The starting design was a nanobody modelled against a plastocyanin-like domain-containing protein from Galerina marginata. Everything said here about structure and binding came from computational prediction, not measurement.

Target sequence: MPVRIRIHNASQGDIIQVRFSFRGHRETYSVYPGQTLQRVRVISGTWTTLSFKRRNYNWSSQRFFFTSDGQYINATNYA

Starting nanobody: QVQLQESGGGLVQPGGSLRLSCAASGTDYDLLDMGWYRQAPGKERELVASITNFDITKYAESVEGRFTISRDNVKNTLYLQMNSLKPEDTAMYYCRDFFDGSWGQGTQVTVSS

Backbone model:
Amino acid sequence: MPVRIRIHNASQGDIIQVRFSFRGHRETYSVYPGQTLQRVRVISGTWTTLSFKRRNYNWSSQRFFFTSDGQYINATNYA
Amino acid sequence: QVQLQESGGGLVQPGGSLRLSCAASGTDYDLLDMGWYRQAPGKERELVASITNFDITKYAESVEGRFTISRDNVKNTLYLQMNSLKPEDTAMYYCRDFFDGSWGQGTQVTVSS
């Protein structure tokens, strides 16, 4: 069952890309400096890997377990 | 490093059309956030059109209704369809990848009788 989460980029000047699998398809979203994406759909009730990229850094991955709408991720912590 | 190569520029009469292409390669990230800029001699480089997350597009007021930005995510190619061209559209046109901040080398568009 999908839920909608929020993803924030607290960096001063870099776009962060967030990548994950949703319903068998790779999704990639850009989060601009200071932006919070408000309605990112993810599958609830299972472990989901999100991958984060910032320029000049390699992709970094973290597993998340989502249970409800409105859960918050600071992408800057992982990128 | 992303490699950006523009093409499709040329000499065209007023009222004509051109389609610019920007081929991108050499990335391990998605080319979601890109734009077209132009620079006429003696002027600052200005944003013409951009396409970002969720295919949201924006246009400079001077080109809105005449130019259309688009992209092909399979081919990693950005396009600018330019219709109803005017002499004031004469400039070097550049593709930019906003994620990396990189520029292409430019393609010249000249609109003249």

Numbering runs sequentially along each chain, with no antibody scheme. The nanobody's CDR1 lay across the target's strands, its Asp30 forming salt bridges with target Arg19 and Arg26. CDR2 sat by target Tyr29, Ser30 and Tyr32, and CDR3 reached the target loop carrying Arg54 and Arg55. Each trial mutated the baseline, meaning the best design so far.

## Trial 1: position 28

With methionine in place of Asp28 in CDR1, predicted binding was far poorer. The aspartate had formed a salt bridge with target Lys53 and a backbone hydrogen bond to target Trp59. The variant had no reliable pose, plausibly because neutral methionine cannot pair with lysine's charge.

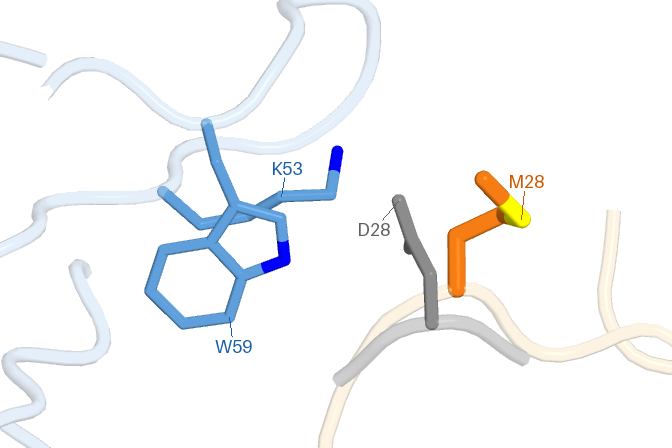
Methionine in place of Asp28 near target Lys53 and Trp59, with the old side chain gray, the new one orange and target residues blue. Each close-up shows one of several predicted models, with close polar atoms joined by dashes; the text follows the consensus of the predictions, so the two can differ.

## Trial 2: position 54

For tyrosine in place of Phe54 in CDR2, predicted binding stayed about level, and the baseline was kept. Either ring packed against target Tyr29, though binder Leu32 and Asn53 stopped doing so. The added hydroxyl apparently offered nothing.

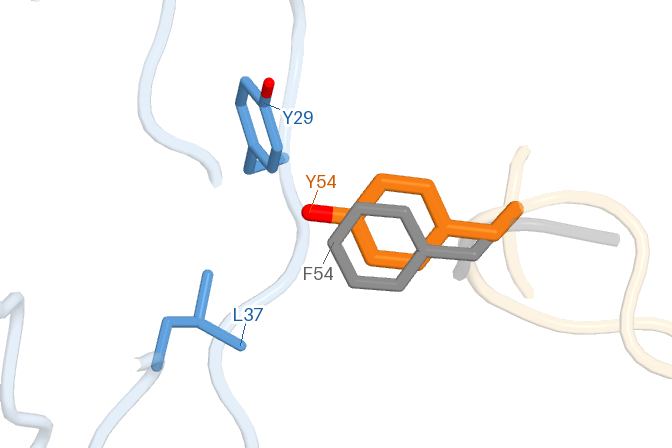
Tyrosine in place of Phe54, with target Tyr29 and Leu37.

## Trial 3: position 29

The variant with aspartate in place of Tyr29 in CDR1 was predicted to bind much worse. The tyrosine had rested against target Gln17 and Lys53, and without it no convincing pose emerged. A nearby positive charge seemingly could not make a short carboxylate a substitute for the ring.

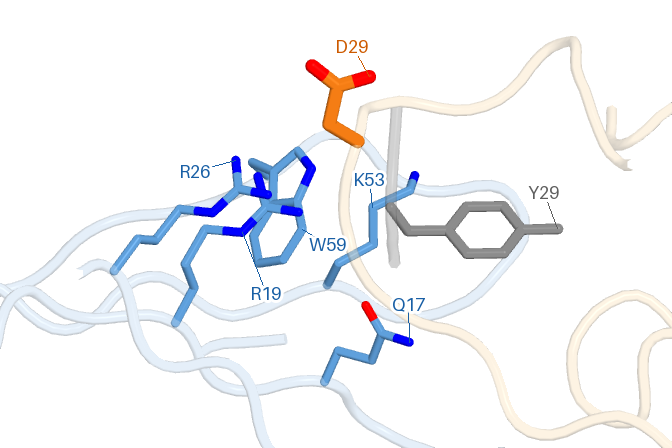
Aspartate in place of Tyr29, overlaid on the baseline pose near target Gln17 and Lys53.

## Trial 4: position 29

Next came phenylalanine in place of Tyr29, which badly hurt predicted binding. The ring that had met target Gln17 and Lys53 remained, yet the complex could not be placed with confidence. That suggested the hydroxyl mattered, although no hydrogen bond from it had been identified.

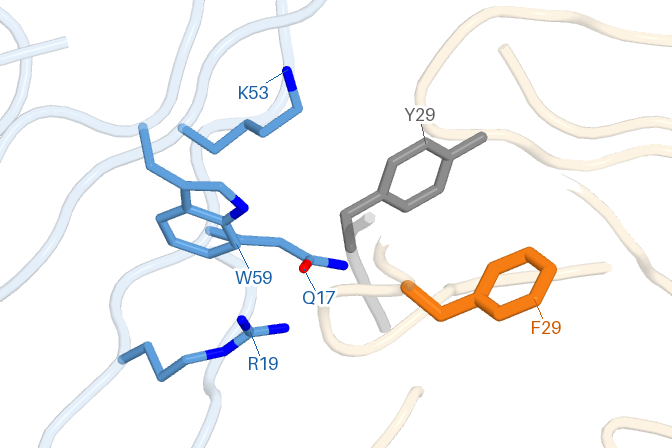
Phenylalanine in place of Tyr29, overlaid on the baseline pose near target Gln17 and Lys53.

## Trial 5: position 99

When leucine went in place of Phe99 in CDR3, expected binding was far weaker. The phenylalanine had packed against target Ile15, Gln17, Lys53, Arg54 and Arg55, whereas the variant had no dependable pose. Leucine is hydrophobic too, but probably lacked the broad, flat face needed to span those residues.

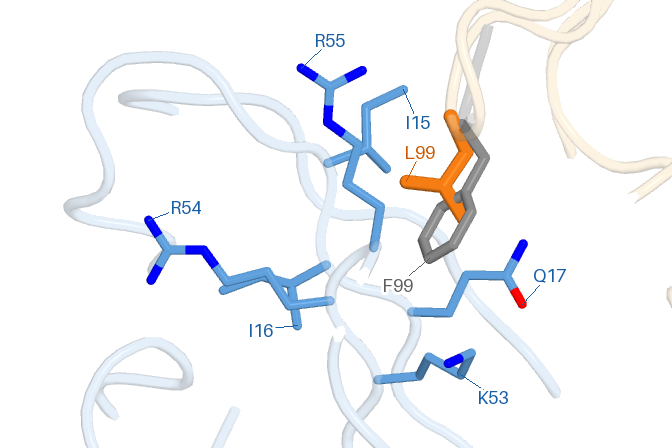
Leucine in place of Phe99, overlaid on the baseline pose near target Ile15, Gln17, Lys53, Arg54 and Arg55.

## Trial 6: position 53

Glutamine in place of Asn53 in CDR2 moved predicted binding downward. Both amides packed on target Tyr29 and Ser30 and hydrogen-bonded to the latter's backbone. Elsewhere, binder Phe54 gained target Leu37, but binder Tyr29 lost target Gln17, and binder Asp28 left target Lys53 and Trp59 for salt bridges with Arg19 and Arg26. That rearrangement of CDR1 may have been the cost.

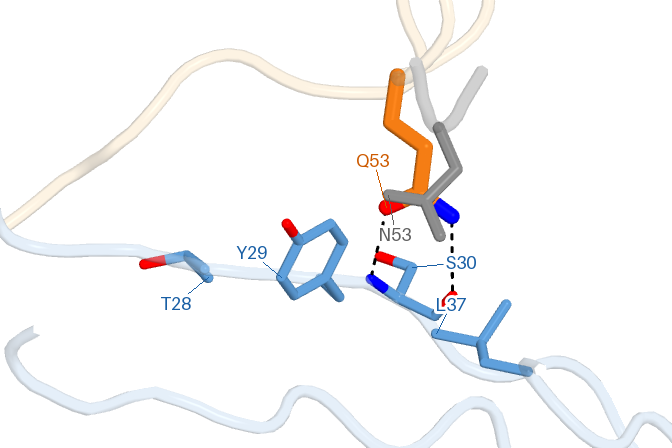
Glutamine in place of Asn53, with target Thr28, Tyr29, Ser30 and Leu37.

## Trial 7: position 52

The variant with isoleucine in place of Thr52 in CDR2 was predicted to bind better and became the baseline. Both residues packed against target Tyr32, and the larger, nonpolar isoleucine probably suited that ring better. The gain came even though binder Asn53 and Phe54 lost contact with target Tyr29.

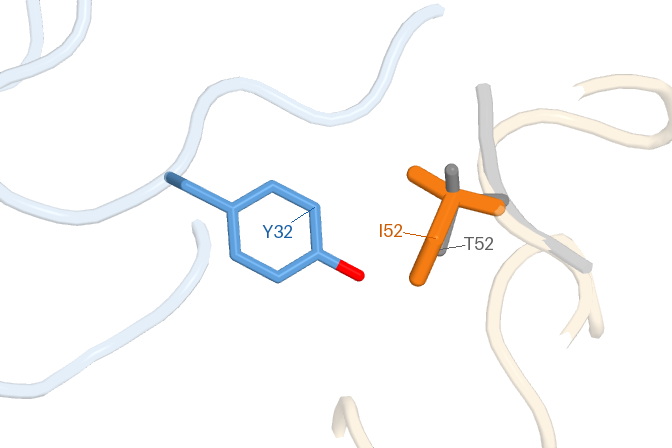
Isoleucine in place of Thr52, with target Tyr32.

## Trial 8: position 29

Then there was histidine in place of Tyr29, which hurt predicted binding. Where tyrosine had packed on target Gln17 and Lys53, histidine only grazed them, along with target Arg19 and Trp59. Its smaller polar ring may have been a partial stand-in with too little reach.

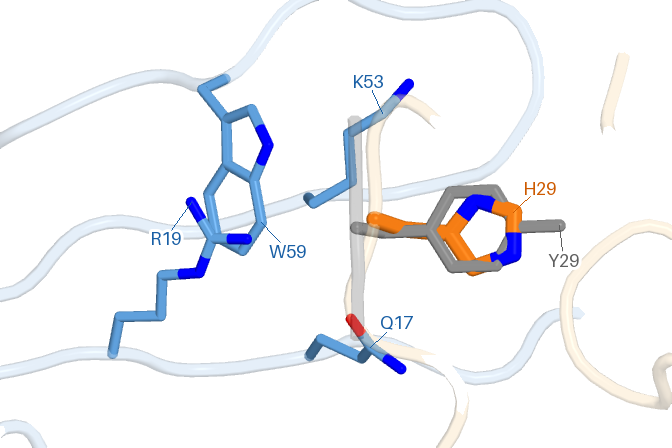
Histidine in place of Tyr29, with target Gln17, Arg19, Lys53 and Trp59.

## Trial 9: position 53

With serine in place of Asn53, predicted binding was poorer. Asparagine had packed on target Ser30 and hydrogen-bonded to its backbone, while serine kept no consistent contact with the target. It was probably too short to bridge the gap.

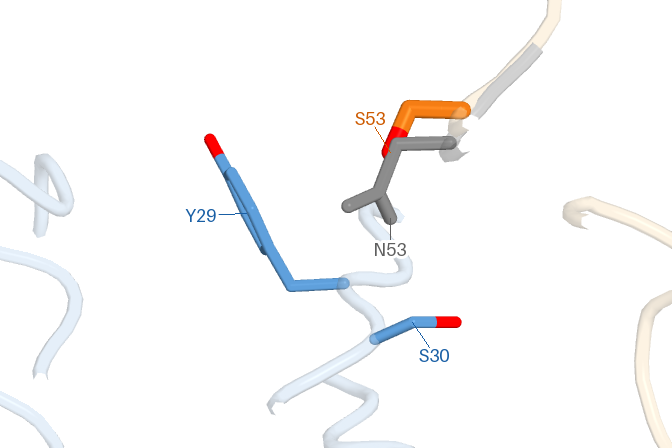
Serine in place of Asn53, with target Tyr29 and Ser30.

## Trial 10: position 53

Glutamine in place of Asn53, now beside Ile52, moved predicted binding upward and was carried forward. It kept the contacts with target Ser30 and added packing and a backbone hydrogen bond with target Tyr32. Elsewhere, binder Asp28 gained packing on target Lys53, binder Asp33 on target Ile15, and binder Phe54 on target Tyr29.

The same mutation had been unfavorable beside Thr52, so its value depended on its neighbor. Perhaps isoleucine positioned the loop to accommodate the longer amide.

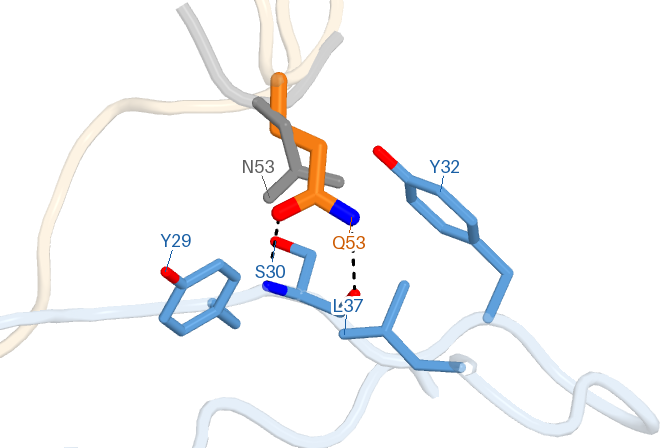
Glutamine in place of Asn53, with target Tyr29, Ser30, Tyr32 and Leu37.

## Trial 11: position 29

The variant with valine in place of Tyr29 was expected to bind much worse, and it gave no trustworthy pose. Short, branched and nonpolar, valine presumably could not cover target Gln17 and Lys53 as tyrosine had.

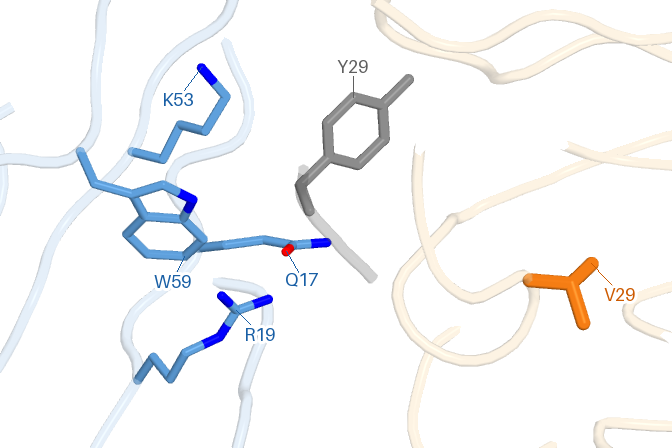
Valine in place of Tyr29, overlaid on the baseline pose near target Gln17 and Lys53.

## Trial 12: position 98

As for valine in place of Phe98 in CDR3, it greatly weakened predicted binding, leaving the pose uncertain. The phenylalanine had only brushed target Ile15, so the contacts did not explain this. It may have supported the loop presenting binder Phe99.

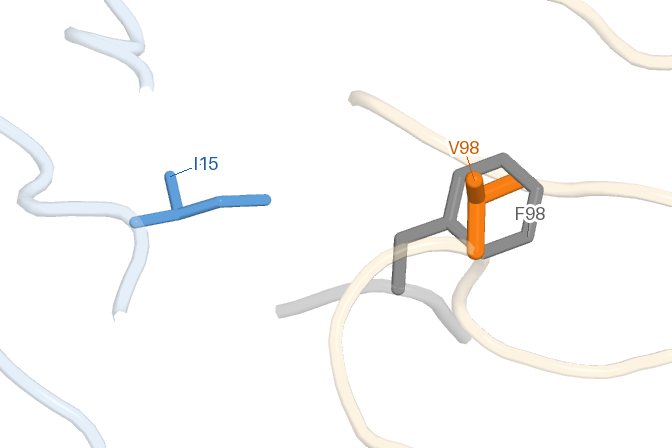
Valine in place of Phe98, overlaid on the baseline pose near target Ile15.

## Trial 13: position 29

When threonine went in place of Tyr29, predicted binding was far poorer. It packed on target Lys53 but not Gln17. Also lost were the binder's Asp28 salt bridge to target Lys53, its Asp33 contact with target Ile15 and its Ile52 contact with target Tyr32. A hydroxyl without the ring was apparently insufficient.

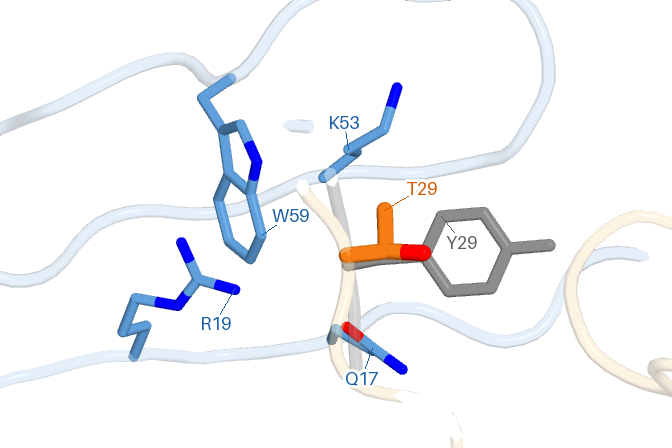
Threonine in place of Tyr29, with target Gln17, Arg19, Lys53 and Trp59.

## Trial 14: position 99

Glutamine in place of Phe99 sent predicted binding sharply downward. The ring's packing from target Ile15 across to Arg55 gave way to an unresolved pose. With both polar glutamine and aliphatic leucine falling short, the aromatic face looked important.

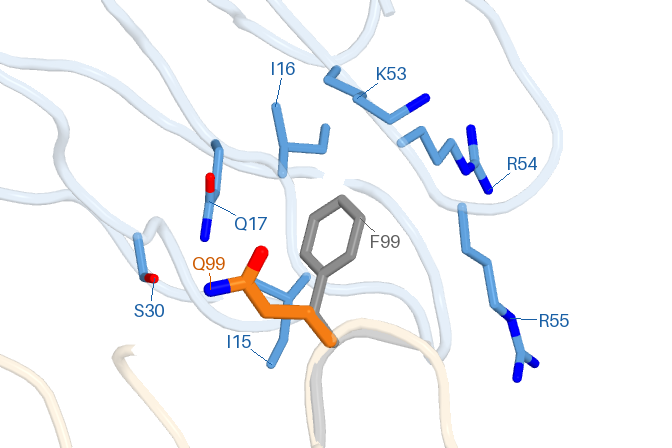
Glutamine in place of Phe99, overlaid on the baseline pose near target Ile15, Gln17, Lys53, Arg54 and Arg55.

## Trial 15: position 29

The variant with lysine in place of Tyr29 was predicted to bind far worse. It kept packing on target Lys53 but lost Gln17, while binder Asp28 lost its salt bridge and binder Ile52 left target Tyr32. Besides lacking the ring, lysine probably faced repulsion from this basic patch.

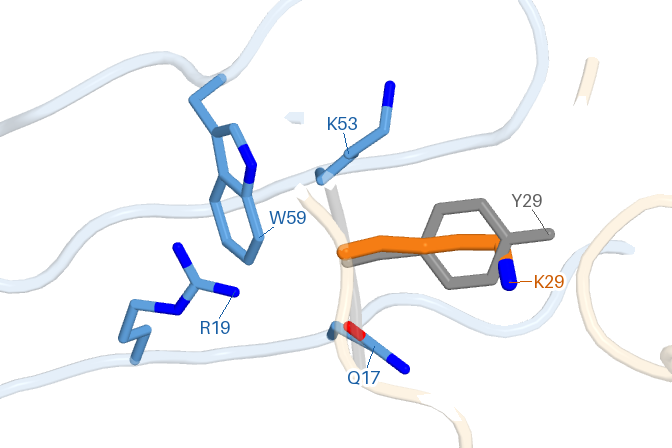
Lysine in place of Tyr29, with target Gln17, Arg19, Lys53 and Trp59.

## Trial 16: position 53

Putting glycine in place of Gln53 severely hurt predicted binding. Glutamine had engaged target Ser30 and Tyr32, and the variant found no credible pose. Glycine offered no side chain for those contacts and may also have loosened CDR2.

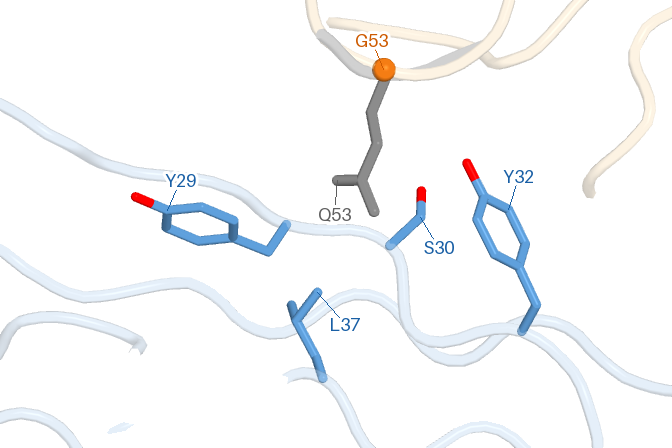
Glycine in place of Gln53, overlaid on the baseline pose near target Ser30 and Tyr32.

## The resulting design

The best design carried isoleucine in place of Thr52 and glutamine in place of Asn53. It was predicted to bind far better than the start, with a confidently modelled interface.

Final sequence: QVQLQESGGGLVQPGGSLRLSCAASGTDYDLLDMGWYRQAPGKERELVASIIQFDITKYAESVEGRFTISRDNVKNTLYLQMNSLKPEDTAMYYCRDFFDGSWGQGTQVTVSS

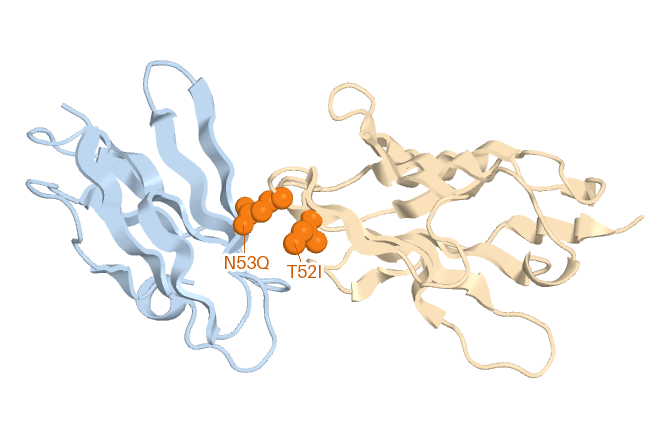
The final complex, with the target pale blue, the binder pale orange and the mutated side chains as orange spheres.

## What the target wants

Against the target's basic patch, the predictions favored an acidic, aromatic CDR1. Binder Asp28 paired with target Lys53, and binder position 29 needed tyrosine specifically, against target Gln17 and Lys53. Binder Asp30, Leu32 and Asp33 also contacted the target, but were never varied.

In CDR2, the predictions favored hydrophobic isoleucine at binder position 52 against target Tyr32 and, with it present, glutamine at 53 to reach the backbone of target Ser30. Either phenylalanine or tyrosine served at binder position 54. In CDR3, they favored phenylalanine at both 98 and 99, the latter making the broad contact.

They argued against removing the charge at binder position 28, shortening the side chain at 53, or giving up the rings at 29, 98 and 99, even one that hardly touched the target.